Designing an antibody Fv against a Telmatospirillum ACT domain-containing protein

The target was an ACT domain-containing protein from Telmatospirillum, possibly a single domain of it: MNAALPPTLTTHLVSVVADADPGLLARLSGVLARLEILPLQIYSRLHQDAERRGGQADDNSAHLEIDLYLSAASAGNKDRLVALLRAMVGVESVATSA

The starting Fv, with its heavy and light chains each numbered sequentially, was: VH: QVQLVQSGAEVKKPGSSVKVSCKASGGSISRDIISWVRQAPGQGLEWMGWILLLFSFTNYAQKFQGRVIITADESSNTAYMELNSLKSEDTAVYYCAKDLNLRDSSGVYHNPRALDIWGQGTMVTVSS VL: DIVLTQTPLSLPVSLGDQASISCRSSQSLVGALGNTYLHWYLQKPGQSPKLLIYKASNRASGVPDRFSGSGSGTDFTLKISRVEAEDLGVYFCSQGYKNYRPTFGAGTKLELK

Predicted starting complex, target first:
Amino acid sequence: MNAALPPTLTTHLVSVVADADPGLLARLSGVLARLEILPLQIYSRLHQDAERRGGQADDNSAHLEIDLYLSAASAGNKDRLVALLRAMVGVESVATSA
Amino acid sequence: QVQLVQSGAEVKKPGSSVKVSCKASGGSISRDIISWVRQAPGQGLEWMGWILLLFSFTNYAQKFQGRVIITADESSNTAYMELNSLKSEDTAVYYCAKDLNLRDSSGVYHNPRALDIWGQGTMVTVSS
Amino acid sequence: DIVLTQTPLSLPVSLGDQASISCRSSQSLVGALGNTYLHWYLQKPGQSPKLLIYKASNRASGVPDRFSGSGSGTDFTLKISRVEAEDLGVYFCSQGYKNYRPTFGAGTKLELK
């Protein structure tokens, strides 16, 4: 429920949309460890998808939205983090702040 | 413009192994995903696996798990696919292909798994 | 694995004809953000496949506007408004849903009558 820290000149945001897979957060933490990144804040939110009318979509479809707030010190690895997250099974999209 | 150039055709005996290379020129593929796709004569396309060259992060199709090894050498901008314990049904053209990188106007990277750039293919023939 | 079923498997045409190729997915290919992870390739004889359409309806770079893709959910169509000789070959649909294992349709051969 807490608002994210206000962007400073040194804060970078990486946001991930992915499957609601219990193992996803563990895999994400592994990527952070591999790059030696300690985020300032991680915010994770579980959503239930409303889109399942008329199709064979899973009626219990859900997804995760994960926001990673990075220090300026970690921003040098931001492009590598994005590449690894984009390759992770279950990850649909990765967004970065400008 | 990135281009992918593969190693030449190979003739192999059953039970042996083959290693096909895929070298990129015209740009670094270190942060790109390279897929390997094969096509038996007169047949459709079959995805085998992919690698993110950065950290050699891989994913394999279940059918090939245990027989395929996909590797990379970032310094030479090259990916490799090795297929072991070859059988006659492995006779095929083997392609490497690079994922399309998309970033929309809102700064979101979409990962559609559309294969944008393809190598020329490597014919591997397995015969006694 | 997501199964893609293409129809027809063979499509005889005359040059200048309109052509329409169908691809049906065993499950929805729509992601959480509304993107559709269905793509189309053309493989001309003796050549590597080339990407034509990505995300159901977006033409890849250099693809003529006579090619169009449509559909959402599970049913997708590739249309060619006026077939030219360079359009002959085999068309494949493919899916890349959420970084899971990609799959391909069996292909549709576009050939002269």

All structures and changes in binding described here were predicted, not measured.

1. With heavy Asn59Asp and Asn101Asp introduced, binding was predicted to stay about the same. In CDR-H3, Asp101 turned a hydrogen bond to target Arg86 into a salt bridge, while in CDR-H2, Asp59 lost a faint contact with target Val89. Heavy Phe57 also left target Ala87, so any benefit of the charge pair may have been offset. The starting Fv remained the working design.

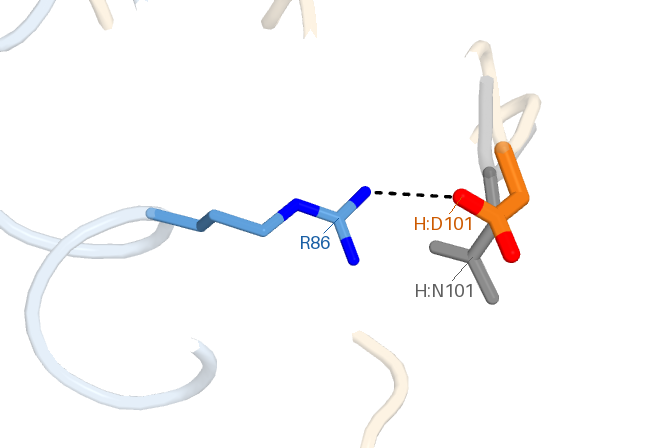
Heavy Asn101Asp beside target Arg86, with the old side chain gray, the new one orange and the target blue. These views use one predicted model apiece and draw its polar contacts as dashes; some don't hold up in repeat predictions, and the text doesn't count them.

2. For heavy Arg31Tyr, the computed effect on binding was favorable. This CDR-H1 arginine had rested against target Ala83, close to the like charge of Arg80 on the same helix. Tyrosine lay against both, probably relieving repulsion while offering a broad packing surface. Heavy Gly107 also gained a backbone hydrogen bond with target Thr96. This became the working design.

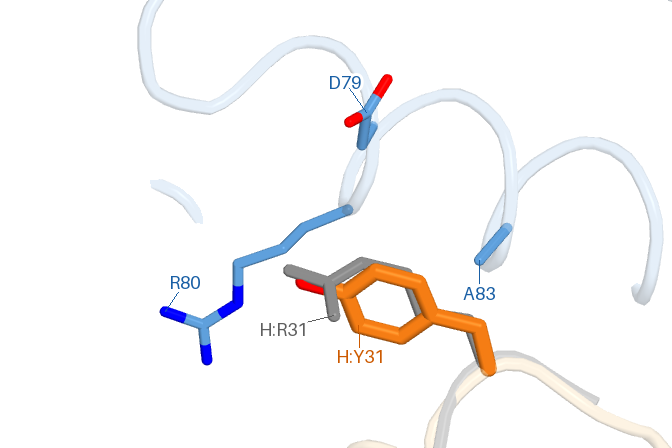
Heavy Arg31Tyr with target Asp79, Arg80 and Ala83.

3. Heavy Asn111Val with light Ala32Ser was predicted to bind more tightly than the working design. Val111, in CDR-H3, gave up hydrogen bonds to target Arg86 and Val91, but fitted against Arg86 and Glu92 and kept the backbone pairing with Glu92. Valine favors extended backbones, which may have suited this strand. Ser32, in CDR-L1, preserved alanine's contacts with target His63 and Glu92. Neither mutation could be credited alone, and both were carried forward.

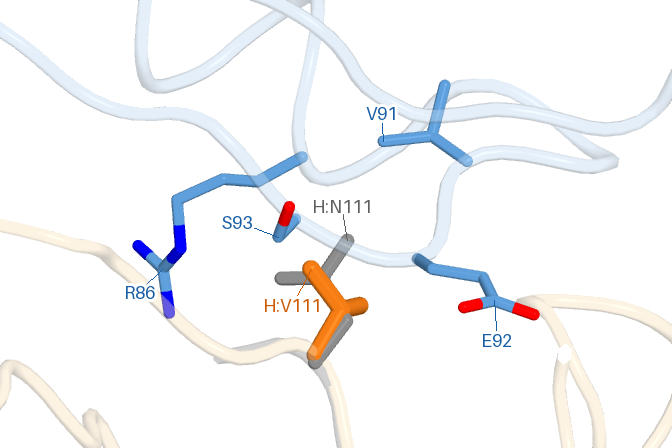
Heavy Asn111Val with target Arg86, Val91, Glu92 and Ser93.

4. After light Asn99Gln, the modelled Fv held the target about as tightly as the working design did. The longer CDR-L3 amide traded hydrogen bonds to the backbone of target Arg86 and Met88 for one to Asp19. Meanwhile, light Tyr100 lost its own bond to that aspartate, and light Lys98 its backbone bond with target Gly90. The polar network seemed merely rearranged, and Asn99 stayed.

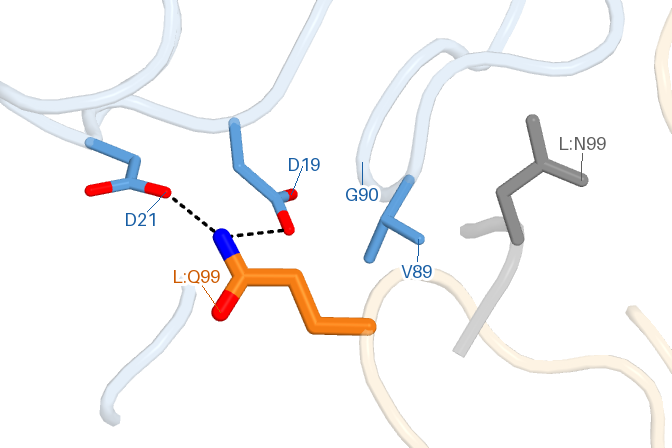
Light Asn99Gln near target Asp19, Val89 and Gly90, with the old binder laid onto the new pose.

5. Light Tyr37Asn and Lys98Asn, placed in the working design, left predicted binding about where it was. Asn37, in CDR-L1, lost a marginal contact with target Glu92. Asn98 gave up salt bridges to target Asp19 and Glu92, but hydrogen-bonded to Asp19 and retained the backbone bond with Gly90. A positive charge here therefore looked dispensable, although new CDR-H3 bonds to target Arg86 and Thr96 may have compensated. Neither mutation was kept.

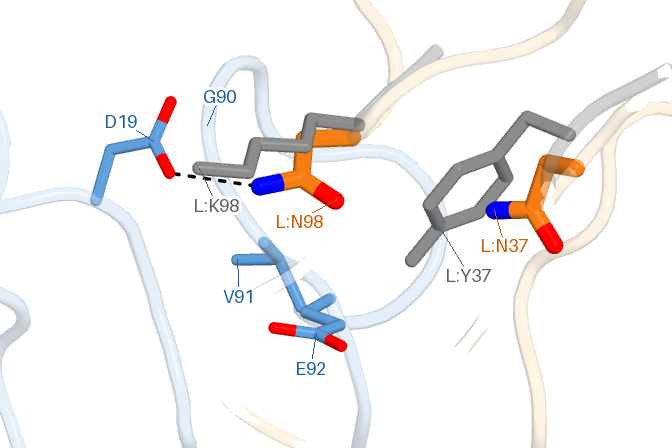
Light Lys98Asn and Tyr37Asn with target Asp19, Gly90, Val91 and Glu92.

6. Introduced together, heavy Gly107Glu and Val108Ile were neutral for computed binding. Where glycine had only skimmed the target, Glu107 hydrogen-bonded to Thr96, including backbone to backbone. However, the larger Ile108 loosened valine's contact with target Ala95, and heavy Arg103 lost its bond to target Thr96. These CDR-H3 gains and losses plausibly cancelled, and the pair was set aside.

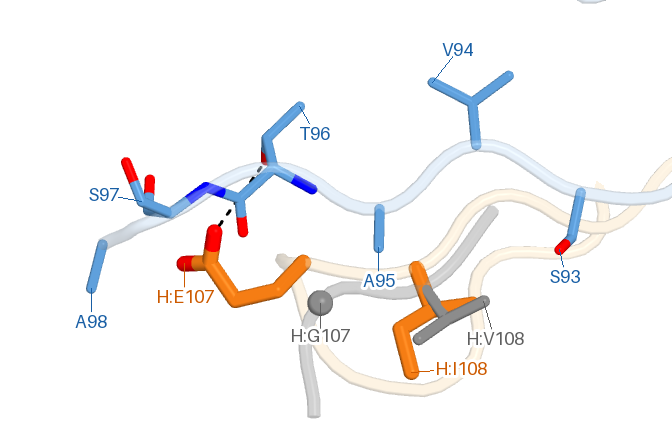
Heavy Gly107Glu and Val108Ile along target Val94, Ala95 and Thr96.

7. When heavy Leu100Ile was introduced, predicted binding stayed much the same. Both isomers only grazed target Arg86 from CDR-H3, so moving the side-chain branch probably had little to act on. Leucine was retained.

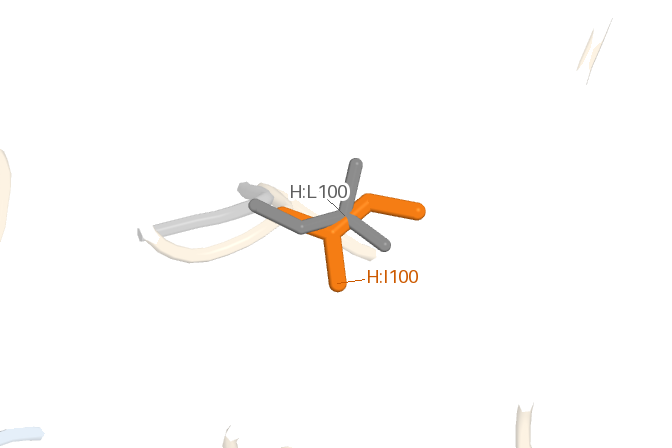
Heavy Leu100Ile, with no target residue close enough to be drawn.

8. For heavy Ile33Leu with Gly107Arg, the predicted effect was strongly unfavorable. Leu33, in CDR-H1, still met target Ala87, and Arg107 now lay against target Ala95. Around them CDR-H3 changed its contacts: heavy Val108 left target Ala95, and heavy Asn101 and Arg103 lost hydrogen bonds to target Arg86 and Thr96, despite other new contacts with Arg86. Glutamate had been tolerated at heavy 107, so losing glycine seemed an insufficient explanation. Arginine's bulk or charge, or the altered shape at heavy 33, could have been responsible. Both were discarded.

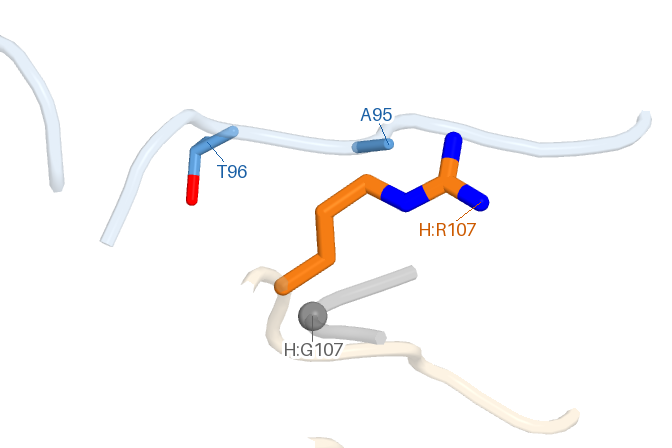
Heavy Gly107Arg beside target Ala95 and Thr96.

9. Heavy Arg103Asn with light Tyr37Phe was, in the prediction, probably indistinguishable from the working design. Shortening the CDR-H3 arginine removed its hydrogen bond to target Thr96, which instead paired with the backbone of heavy Gly107. Phe37 settled more closely against target Glu92 than tyrosine had, and light Asn35 gained a hydrogen bond to that glutamate. Neighbors appeared able to fill in, and neither mutation was adopted.

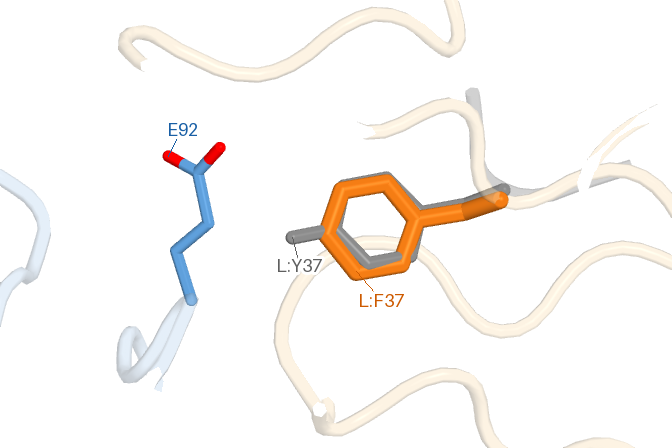
Light Tyr37Phe beside target Glu92.

10. After heavy Leu52Asp, the Fv was predicted to hold the target far more loosely. From CDR-H2, leucine had covered the nonpolar helical patch of target Ala83, Leu84 and Ala87. Aspartate hardly reached it, and heavy Phe57 also lost contact with target Ala87. The likely cost was lost hydrophobic packing, compounded by a carboxylate facing side chains that could not replace its water. Leu52 stayed.

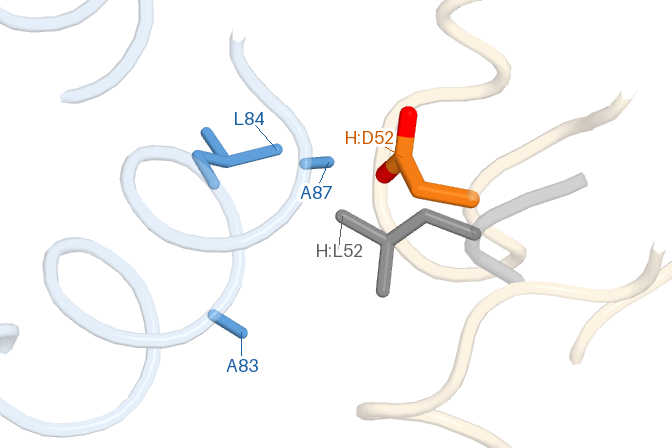
Heavy Leu52Asp facing target Ala83, Leu84 and Ala87.

11. Light Tyr37Val, placed in the working design, left computed binding essentially unchanged. Tyrosine's slight contact with target Glu92 disappeared, as did the contact of heavy Trp50 with target Ala87. Together with the asparagine and phenylalanine designs, this suggested that light 37 contributed little. The mutation was not kept.

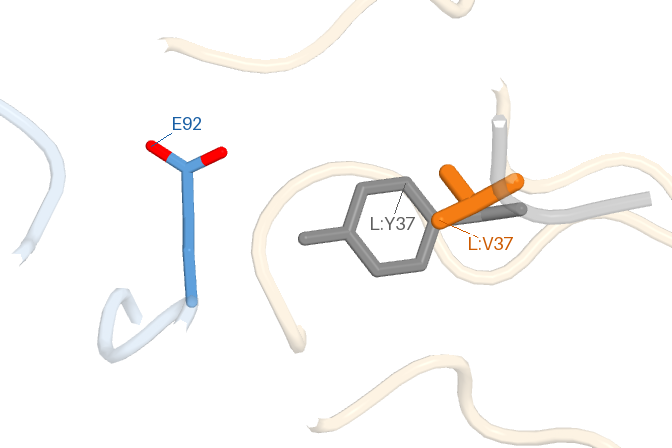
Light Tyr37Val near target Glu92.

12. Introduced into this Fv, light Asn35His and Lys98Tyr made a neutral change in predicted binding. His35, in CDR-L1, lost a weak contact with target Glu92. Tyr98 replaced lysine's salt bridges with a hydrogen bond to Glu92, lay across target Asp19 and Val91, and preserved the backbone bond with Gly90. Hydrogen bonds to the backbone of target Arg86 and Met88 passed from light Asn99 to heavy Arg113, apparently another even exchange. The working design stood.

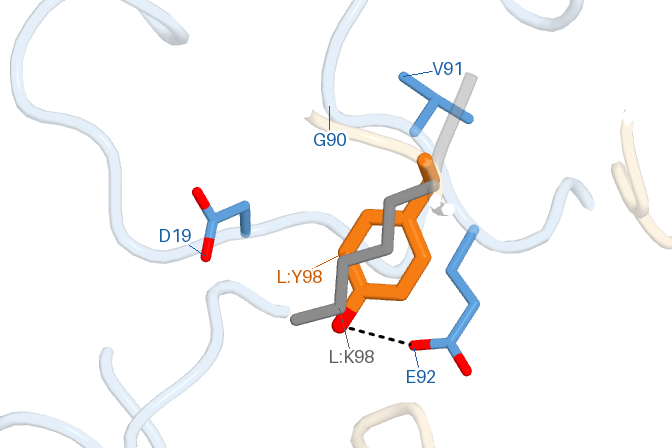
Light Lys98Tyr with target Asp19, Gly90, Val91 and Glu92.

13. With heavy Leu102Asp and light Val30Leu introduced, binding was predicted to improve. Leu102, in CDR-H3, had only brushed target Arg86, and neither Asp102 nor Leu30, in CDR-L1, touched the target consistently. Elsewhere, heavy Phe57 gained contact with target Leu84 and light Asn99 bonded to the backbone of target Val91, while heavy Arg103 released target Thr96. The mutated residues' own contacts did not explain the gain, though an effect on loop shape was possible. Both entered the working design.

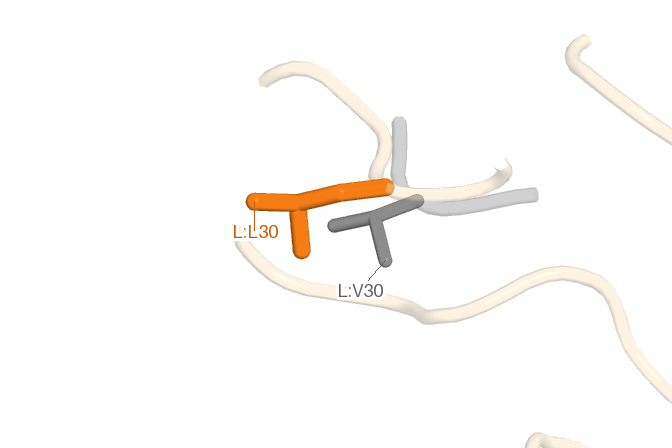
Light Val30Leu, with no target residue close enough to be drawn.

14. For heavy Phe57Val with light Lys98Arg, the modelled effect on binding was neutral. Valine surrendered most of the ring's packing against target Leu84 and Ala87. Arg98 kept the salt bridge to target Asp19, formed one with Glu92 and reached the backbone of Ala62. The richer polar contacts may have balanced the lost packing, or neither may have mattered much. Neither was carried forward.

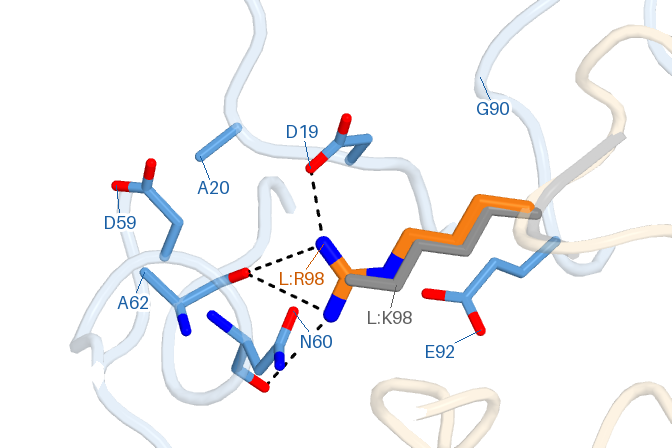
Light Lys98Arg with target Asp19, Ala62, Gly90 and Glu92.

15. Light Ser32Asn was predicted to be hard to distinguish from the working design. Serine by now hydrogen-bonded to target Glu92 through both side chain and backbone, and rested against His63. Asparagine reproduced all this with a little more packing against Glu92, suggesting that either small polar residue would serve. Serine remained.

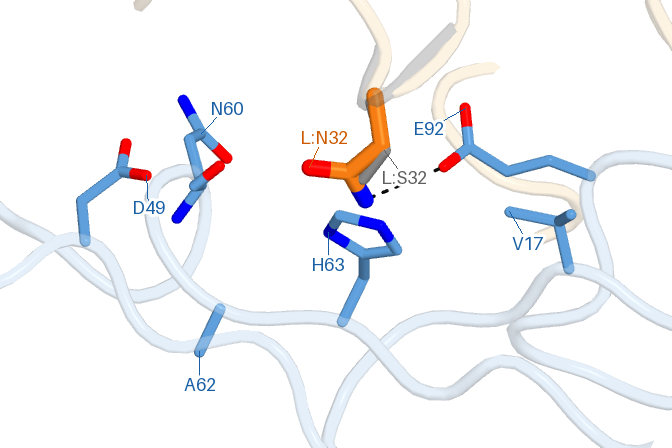
Light Ser32Asn with target Val17, His63 and Glu92.

16. After heavy Phe57Ile and light Tyr97Phe, the computed hold on the target was about as tight as before. Like valine, Ile57 made only glancing contact with target Arg34 and Leu84, while light 97, in CDR-L3, had no lasting target contact with either ring. With no new contact to compensate this time, the Phe57 ring appeared nonessential. Both mutations were left out.

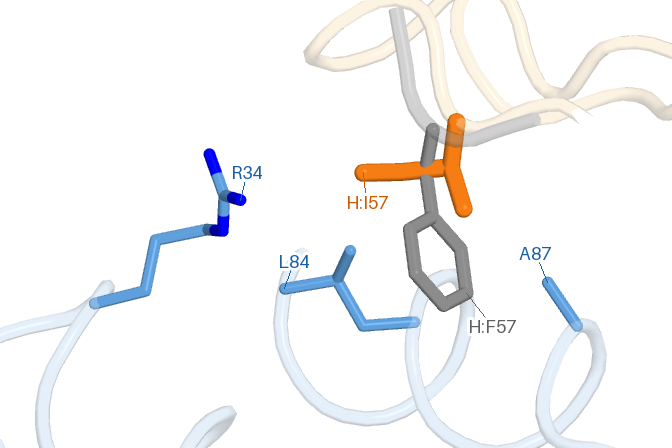
Heavy Phe57Ile near target Arg34, Leu84 and Ala87.

The best overall was design 13, which carried heavy Arg31Tyr, Leu102Asp and Asn111Val with light Val30Leu and Ala32Ser. It had a confidently modelled interface and was predicted to bind far better than the starting Fv: VH: QVQLVQSGAEVKKPGSSVKVSCKASGGSISYDIISWVRQAPGQGLEWMGWILLLFSFTNYAQKFQGRVIITADESSNTAYMELNSLKSEDTAVYYCAKDLNDRDSSGVYHVPRALDIWGQGTMVTVSS VL: DIVLTQTPLSLPVSLGDQASISCRSSQSLLGSLGNTYLHWYLQKPGQSPKLLIYKASNRASGVPDRFSGSGSGTDFTLKISRVEAEDLGVYFCSQGYKNYRPTFGAGTKLELK

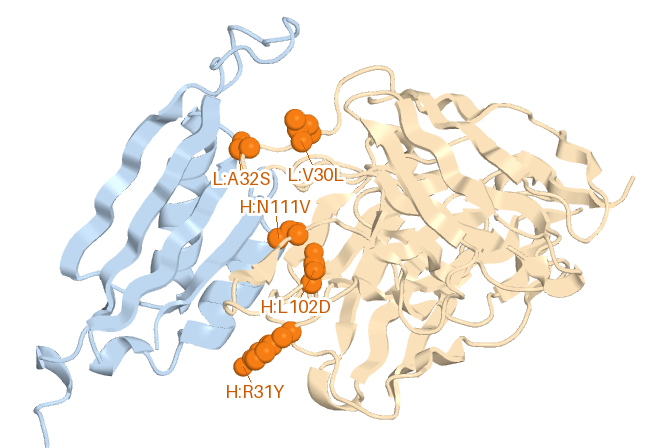
The final complex, with the target pale blue, the binder pale orange and side chains that differ from the start as orange spheres.

On the target's helical face, the predictions favored nonpolar cover for Ala83, Leu84 and Ala87, with leucine at heavy 52 flanked by heavy Ile33, Trp50 and Phe55. Beside target Arg80, they preferred a neutral aromatic at heavy 31 to a positive charge. Along the target strand, the best design used backbone pairing and close packing, with heavy Tyr109 at target Val94 and heavy Val111 at target Glu92, although valine was only introduced alongside light Ser32.

Around target Asp19, Gly90 and Glu92, the predictions accommodated varied hydrogen-bonding side chains at light 32, 98 and 99, and every substitution at light 98 kept its backbone bond to target Gly90. Light 37 and heavy 57 tolerated smaller residues, and designs that added salt bridges brought no clear predicted gain. The predictions argued most strongly against aspartate at heavy 52, facing the nonpolar patch, and against combining heavy Leu33 with Arg107.